Interviewer: The target is the sigma factor-binding protein Crl from Pseudaeromonas: MSAMHPNGRHTQDAFMQLGPYLRPEQSDSQRYFFDCLEVCLNLKHEPELREFWGWWLELTPCDSGFAMKSEFGLFSKEGIWEACTPPAKHKAALGASRQQFLGRLEALLTKWQMALVESRPAPASQPDEQPSAEPA

The starting binder is an antibody Fv: VH: QVQLVESGGGLVQPGRSLRLSCAASGFSISDHAMHWVRQVPGKGLEWVSGISVYGSVTVYADFVKGRFTIARDNAKNSLFLQMNSLRAEDTALYYCAKPGGVIFRINGEMDVWGQGTTVTVSS VL: AIQMTQSPSSLSASVGDRVTITCRTSQTINKYLNWYQQKPGKAPKLLIYDASTLQSGVPSRFSGSGYGTDFTLTISSLQPEDFATYFCQQSYSLLLAFGQGTKVEIK

The predicted pose of the binder on its target:
């Protein structure tokens, strides 16, 4: 029997309780998006121009619970996550931050009798990538 | 090569404590739940304890609850079992084991086992 | 904890025989029943998980079936290397449990 997911509002409310990381405007019953802006690079700049080392995490429902994707990276002044390796001096703090969140998520999903499953890398034909011109 | 190696067993008197270790090689335990299972010589397998991938959930069989504590140290790629207030009935070969698959859940099938470390509790 | 009962406790069979071992649980565990083989002096080896899925590297003569409370492990043509003790294990509950084991002896 596949896991029975709670309704979207109940799920979103519970995910909001895991910390200040859920982004409701980027989340719905088919996709929950979290991010953490941990280290500011340019604190003296205007707030809208600041950049941050941090992490993001995405949950999508699946038969056993939720499939997860997550990366450390840079939140740029353009307001997007870039796949950049954080400096070594920040890796411990970033790792600890995400580990604490994952522990709380794990405990919540365990109460719901759900699993957290690692997402597999997408093939080239995934909808989120520019389609290849190669033959089928 | 994926491998689990237990250590720390030995002969102890009832009421004393012992700490078992399990060193993993060929994979990172940070991606897996981990378990202890014991076996009295000539008898069946008995699940003892499990710990979740991120360590936030620990579970224990009733017969060890309050006496044993499972812990993990991902930096050392190791699992531990602290056994306090040992009794004669705790005498067994202790295995560590890990669930298989891509599901990050405590309860699962054990696809990798160590060879075990023997604990003998006798006066 | 979920009670696990295997039948028989032991059996003797000849090479080439079909062998059937059953596992019954005190409550439904859906498909979450796993089978292990253990030879003397060795750690258990996973054979089958989720009732019927064969673990990689396990010979196709092993098969499993069942759902709910009644499960079966079958060895279609017993080989000399199949002399061992077999255990069922449920992974439905956070509190895992093993059956008491079935010893298979070669005549």
């Amino acid at each position: 029997m596949s896991a029975m997911h709670p309704n979207g509002r109940h799920t979103q409310d519970a995910f909001m309780q895991l910390g200040p990381y859920l982004r409701p405007e980027q989340s719905d019953s088919q996709r929950y998006f979290f991010d953490c802006l941990e280290v500011c690079l340019n604190l003296k700049h205007e707030p809208e121009l600041r950049e941050f080392w941090g992490w993001w995490l995405e949950l999508t429902p699946c038969d056993s619970g939720f499939a997860m994707k997550s990366e450390f990276g840079l939140f740029s002044k353009e307001g997007i996550w870039e796949a950049c390796t954080p400096p070594a001096k920040h890796k411990a703090a970033l790792g600890a931050s995400r580990q604490q969140f994952l522990g709380r998520l794990e405990a919540l999903l365990t109460k719901w009798q759900m699993a957290l499953v690692e997402s597999r890398p997408a093939p080239a034909s995934q909808p989120d990538e520019q389609p290849s011109a190669e033959p089928a | 090569q994926v491998q689990l190696v237990e250590s720390g067993g030995g002969l102890v008197q009832p009421g004393r404590s012992l700490r078992l270790s399990c060193a993993a090689s060929g994979f990172s335990i940070s991606d897996h739940a981990m378990h202890w299972v014991r076996q009295v010589p000539g008898k069946g397998l008995e699940w003892v304890s499990g710990i979740s991938v991120y360590g936030s959930v620990t579970v224990y069989a009733d017969f060890v609850k309050g006496r044993f504590t499972i812990a993990r140290d991902n930096a050392k790629n190791s699992l531990f079992l602290q056994m306090n207030s040992l009794r004669a009935e705790d005498t067994a070969l202790y295995y560590c084991a890990k669930p298989g698959g891509v599901i990050f859940r405590i309860n699962g099938e054990m696809d990798v086992w160590g060879q075990g470390t023997t604990v003998t509790v006798s006066s | 904890a979920i009670q696990m009962t295997q039948s028989p406790s032991s059996l003797s069979a000849s090479v080439g025989d079909r062998v059937t071992i059953t596992c019954r649980t005190s409550q439904t565990i859906n498909k979450y029943l796993n089978w292990y083989q253990q030879k003397p002096g060795k750690a258990p080896k996973l054979l089958i998980y989720d009732a019927s899925t064969l673990q990689s590297g396990v010979p196709s003569r092993f098969s499993g079936s069942g759902y709910g409370t009644d499960f079966t492990l079958t060895i279609s043509s017993l080989q000399p290397e199949d002399f061992a003790t077999y255990f069922c294990q449920q992974s439905y509950s956070l509190l895992l449990a093993f059956g008491q084991g079935t010893k298979v002896e070669i005549k």

How does it sit?

Designer: Every structure and binding effect here is predicted, and none is an experimental finding. Numbering is sequential along each chain, with H: for the binder's heavy chain, L: for its light chain, and no prefix for the target.

CDR-H2 lies against the helix carrying Q99, L102, G103, E106, A107 and T110, making several hydrogen bonds to E106. CDR-H3 runs beside the strand from A115 to E118, and CDR-L3 reaches T110.

Interviewer: Start with H:Y54E. This CDR-H2 tyrosine rests on Q99, L102 and E106, and its backbone hydrogen-bonds to E106. If the mutant were built, would it beat the starting design?

Designer: Probably not; it would fall far short, and no reliable pose emerges. The replacement removes a broad ring and probably puts a negative charge near E106.

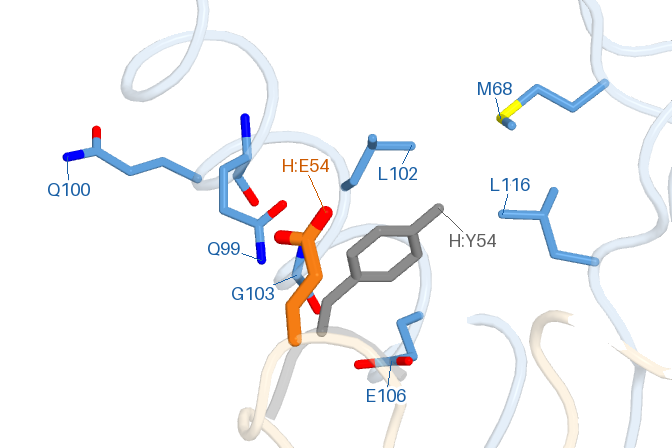
H:Y54E is laid onto the earlier pose near Q99, L102 and E106, with the old side chain gray, the new one orange and target residues blue. Each close-up shows one of several predicted models, with close polar atoms joined by dashes; a bond that most other predictions lack is treated as absent in the text.

Interviewer: Does H:Y54N, at the same tyrosine, raise, lower or preserve binding?

Designer: It lowers predicted binding sharply, again without a settled pose. Asparagine is neutral, so lost ring packing looks like the shared cause.

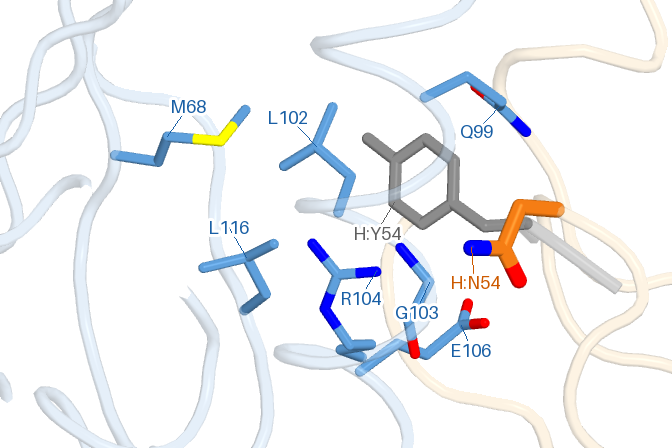
H:Y54N is laid onto the earlier pose beside Q99, L102 and E106.

Interviewer: In CDR-H3, H:V102 leans on V117. What's H:V102F likely to do to binding?

Designer: Likely diminish it. The placement becomes uncertain, so the cause is unclear, though a rigid ring may fit poorly here.

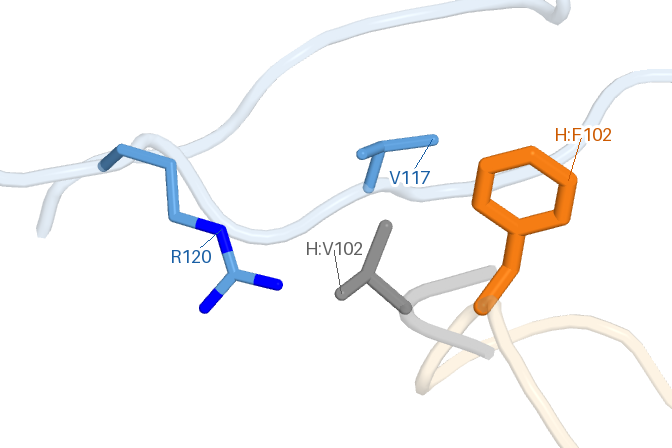
H:V102F is overlaid on the earlier pose with V117 and R120.

Interviewer: Take H:V57F, H:I103Y and L:Y32F together. H:V57 covers A107 and T110, H:I103 has no steady contact, and L:Y32 in CDR-L1 grazes M1. Would this mutant beat the running best?

Designer: Probably not; it would trail badly and has no dependable pose. Phenylalanine could crowd the helix, but the three effects can't be separated.

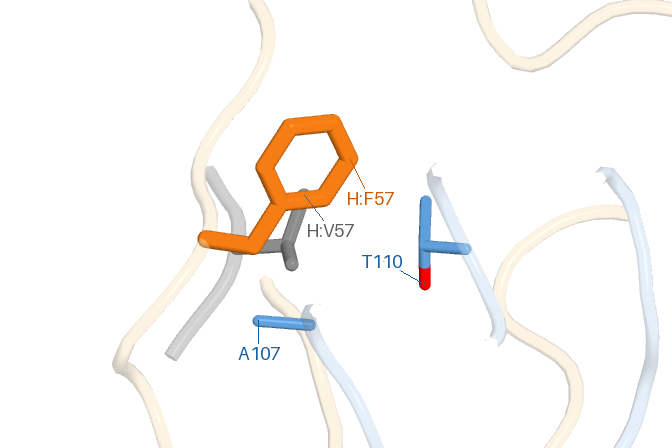
H:V57F is overlaid on the earlier pose by A107 and T110.

Interviewer: Now H:Y54W, H:S56N and H:F104L. The tyrosine lies on the helix, and H:S56 hydrogen-bonds to G103 and E106. H:F104 contacts M68, L116 and E118, pairing backbones with L116. Is binding raised, lowered or preserved?

Designer: Greatly lowered, in the prediction, with no convincing placement. Both loops change shape at their contacts, so this doesn't tell us how tryptophan alone would fare.

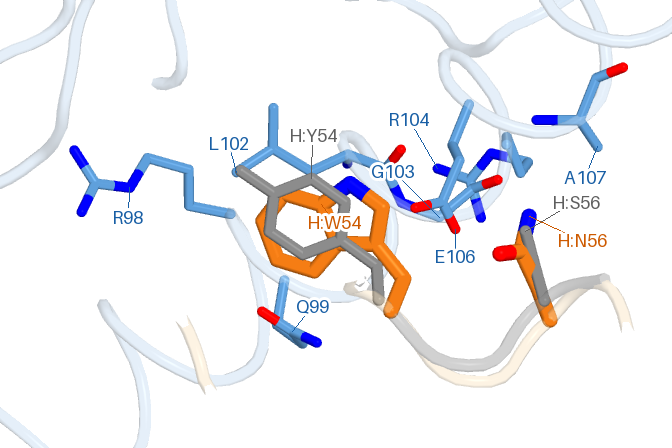
H:Y54W and H:S56N are laid onto the earlier pose near Q99, G103 and E106.

Interviewer: H:V53 bonds to E106 through its backbone, H:F104 lies along the strand, and H:R105 touches A115. What are H:V53R, H:F104L and H:R105M likely to do?

Designer: Likely diminish binding a great deal. The complex is poorly defined, and no single replacement can be blamed.

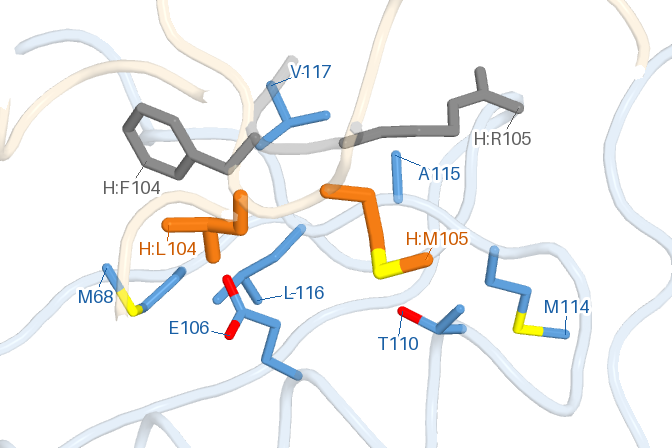
H:F104L and H:R105M are overlaid on the earlier pose by M68, A115 and L116.

Interviewer: L:L94 in CDR-L3 sits against T110. Would L:L94A outdo the running best?

Designer: Probably not; it would fall well behind, with no trustworthy pose. Alanine is presumably too short to reach T110, losing the light chain's one steady contact.

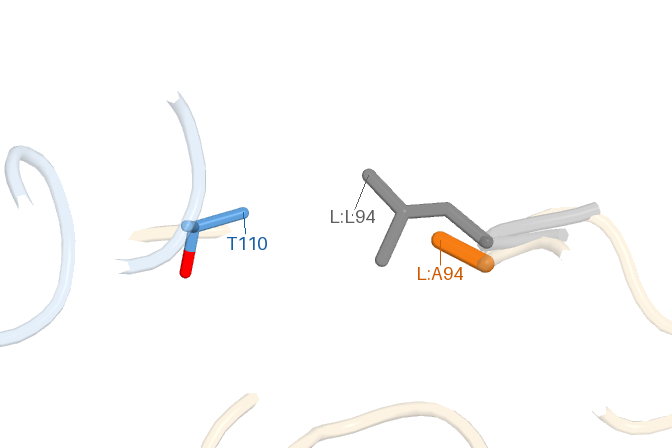
L:L94A is laid onto the earlier pose beside T110.

Interviewer: Consider H:S52N, H:I103L and H:F104I. H:S52 touches and hydrogen-bonds to E106, H:I103 holds nothing steadily, and H:F104 pairs with L116. Do they raise, lower or preserve binding?

Designer: They're predicted to lower it steeply, leaving the pose unresolved. Asparagine might crowd E106, or branched isoleucine might sit awkwardly at H:104, but neither is isolated.

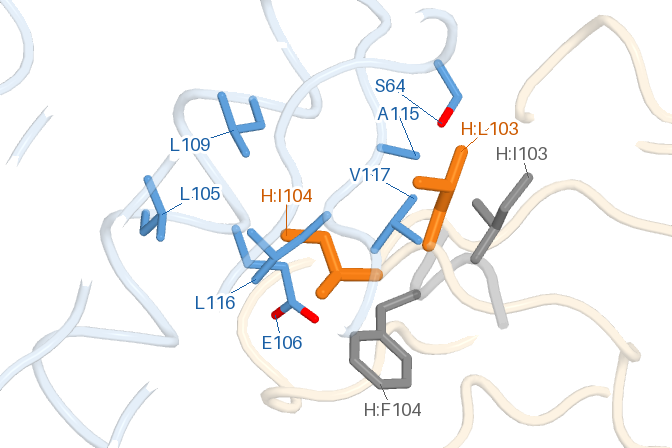
H:F104I and H:I103L are overlaid on the earlier pose near S64, L116 and V117.

Interviewer: What are H:S52G, H:S56G and L:Y32R likely to do? Both serines hydrogen-bond to E106, H:S56 also holds G103, and L:Y32 brushes M1.

Designer: Likely enhance binding, so all three carry forward as the running best. The pose shifts: H:G52 only skims E106, H:G56 keeps its backbone bond there, and L:R32 has no steady partner. H:G55 gains a backbone bond to E106, while H:Y54 adds one to Q99 and reaches L116.

Glycines may let the loop close around the glutamate, whose carboxylate suits backbone NH groups. Still, the credit belongs to the set.

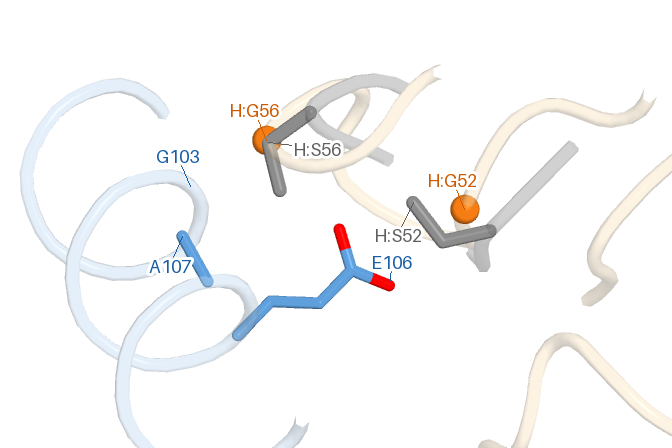
H:S56G and H:S52G are shown with G103, E106 and A107.

Interviewer: In that design, H:F104 pairs backbones with L116 and rests on L116 and E118. Would H:F104K beat the running best?

Designer: Most likely, yes, by a wide margin, and it becomes the running best. Lysine keeps those contacts and adds a salt bridge to E118. The pose shifts again, bringing H:I103 onto S64. Lysine's hydrocarbon stem can pack while its charged tip meets the glutamate, which probably explains the gain.

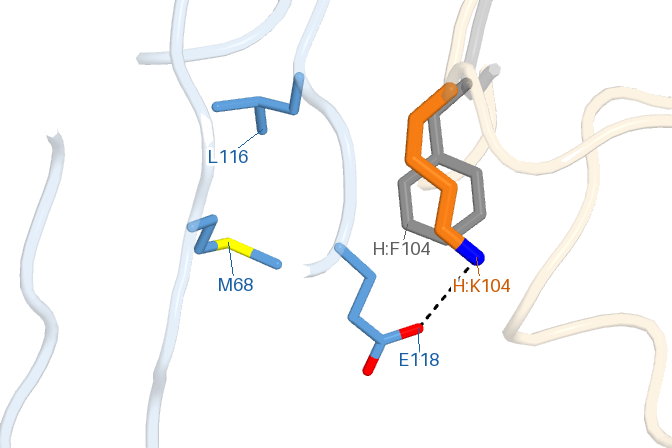
H:F104K is shown with M68, L116 and E118.

Interviewer: Next come H:Y54A, H:V102Y and H:R105L. H:Y54 now spans Q99, L102, E106 and L116. H:V102 lightly touches L116 through E118, and H:R105 grazes S64 and A115. Is binding raised, lowered or preserved?

Designer: Heavily lowered, by prediction, with no firm pose. The earlier single replacements make the missing H:Y54 ring a suspect, though the others may contribute.

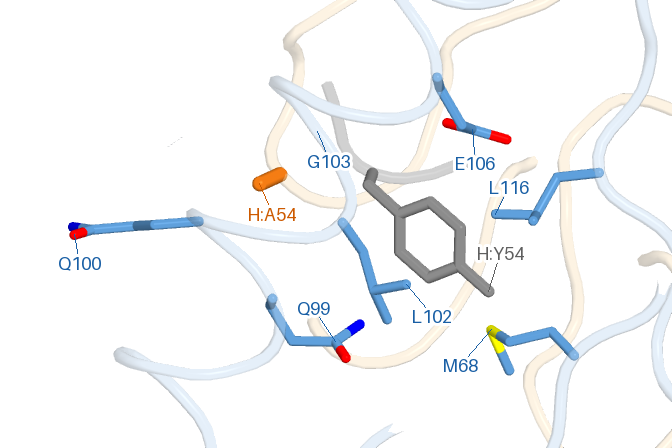
H:Y54A is shown with Q99, L102, E106 and L116.

Interviewer: What's H:V102R alone likely to do, given that valine's light contact with the strand?

Designer: Likely nothing, so valine stays. Arginine skims the same residues plus R120, without a salt bridge to E118. A flexible chain may be accommodated more easily than the earlier phenylalanine, although that was in a different background.

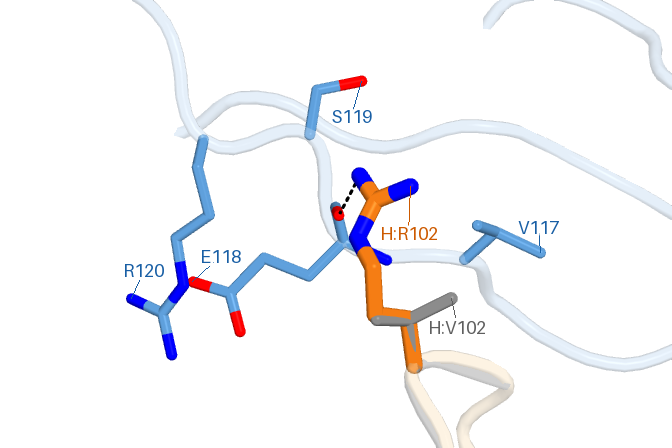
H:V102R is shown beside V117, E118 and R120.

Interviewer: H:G56 bonds to E106, H:I103 touches S64 and V117, and L:L94 meets T110. Would a mutant with H:G56Y, H:I103L and L:L94E beat the running best?

Designer: Probably not; it would fall short. H:Y56 lies on G103, R104 and A107, H:L103 adds A115, and L:E94 still reaches T110. H:R105 also settles on A115, and L:Y92 on Q113. But the backbone bonds from H:55 and H:56 to E106 disappear, and H:V57 leaves T110. The added packing apparently can't repay those losses, though no replacement is isolated.

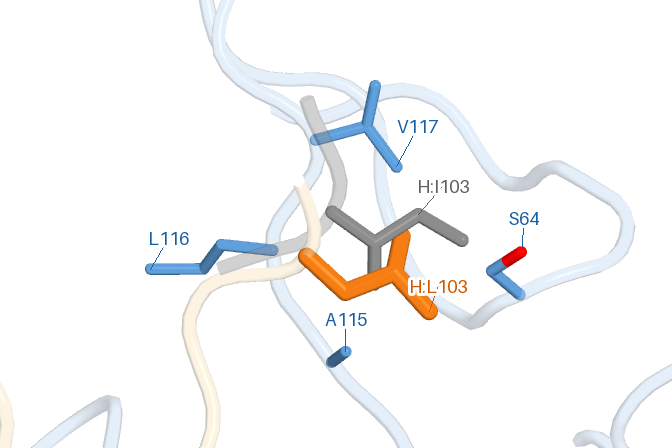
H:I103L is shown with S64, A115 and V117.

Interviewer: Both H:G55 and H:G56 bond to E106, and H:V57 covers E106, A107 and T110. Do H:G55K, H:G56Y and H:V57H raise, lower or preserve binding?

Designer: Expect them to lower it drastically. No clear pose forms, perhaps because three larger side chains together distort the turn around E106.

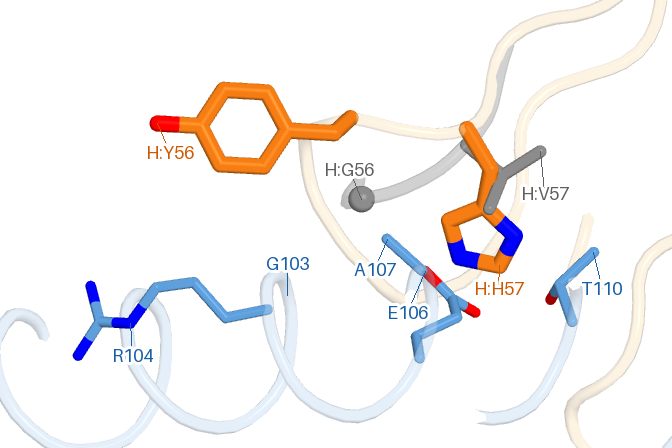
H:V57H and H:G56Y are laid onto the earlier pose near E106, A107 and T110.

Interviewer: H:G52 skims E106, H:I103 contacts S64 and V117, and H:R105 brushes S64 and A115. What are H:G52R, H:I103K and H:R105F likely to do?

Designer: Likely diminish binding severely, with the placement in doubt. Arginine may lack room at H:52, but the cause can't be assigned among the three.

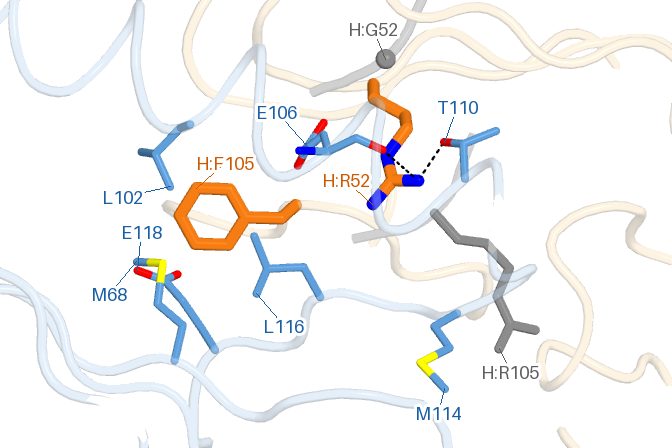
H:G52R and H:R105F are shown with E106, T110 and L116.

Interviewer: Would H:Y54I beat the running best? That tyrosine lies across Q99, L102, E106 and L116, with backbone bonds to Q99 and E106.

Designer: Probably not; it would be far weaker and lacks a credible pose. Hydrophobicity alone seems insufficient, since isoleucine can't match the ring's flat surface and reach.

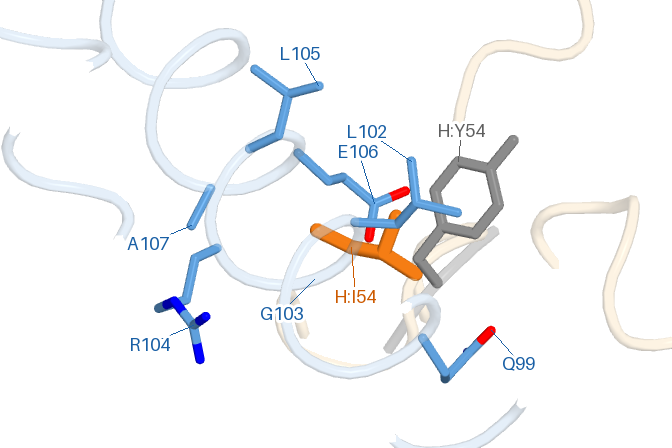
H:Y54I is overlaid on the earlier pose by Q99, L102 and E106.

Interviewer: H:G55 makes a backbone bond to E106. Does H:G55R raise, lower or preserve binding?

Designer: It lowers predicted binding greatly, and no stable placement appears. Despite the nearby acid, this turn probably needs glycine's compactness or backbone freedom, which also fits the mutant containing H:G55K.

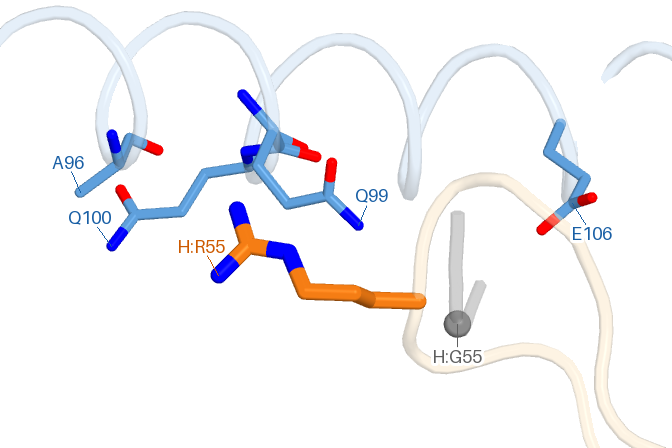
H:G55R is laid onto the earlier pose near Q99, Q100 and E106.

Interviewer: Which design comes out best overall?

Designer: The one carrying H:S52G, H:S56G, H:F104K and L:Y32R. It has a confidently modelled interface and is predicted to bind far better than the start.

Its sequence is: VH: QVQLVESGGGLVQPGRSLRLSCAASGFSISDHAMHWVRQVPGKGLEWVSGIGVYGGVTVYADFVKGRFTIARDNAKNSLFLQMNSLRAEDTALYYCAKPGGVIKRINGEMDVWGQGTTVTVSS VL: AIQMTQSPSSLSASVGDRVTITCRTSQTINKRLNWYQQKPGKAPKLLIYDASTLQSGVPSRFSGSGYGTDFTLTISSLQPEDFATYFCQQSYSLLLAFGQGTKVEIK

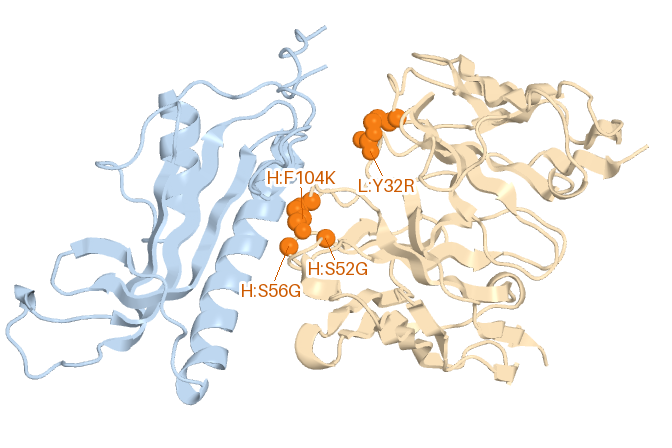
The whole final complex shows the target in pale blue, the binder in pale orange and the side chains that differ from the start as orange spheres.

Interviewer: So what does this target want from a binder?

Designer: The predictions favor a compact CDR-H2 whose backbone, from H:53 through H:56, hydrogen-bonds to E106. That means glycine at H:55 and probably at H:52 and H:56, though those two arrive together with L:Y32R. They favor tyrosine at H:54, bridging the helix and L116, and lysine at H:104, pairing with L116 and forming a salt bridge to E118.

Around those, the favored design uses aliphatic packing: H:V57 on A107 and T110, L:L94 on T110, and H:I103 on S64 and V117. H:102 accepts arginine without predicted benefit. H:D31 in CDR-H1 remains close to the like-charged E118, and changing it is untested.

The predictions argue against losing the ring at H:54, shortening L:94 to alanine, putting phenylalanine at H:102, and crowding the turn around E106 with large side chains, even positively charged ones.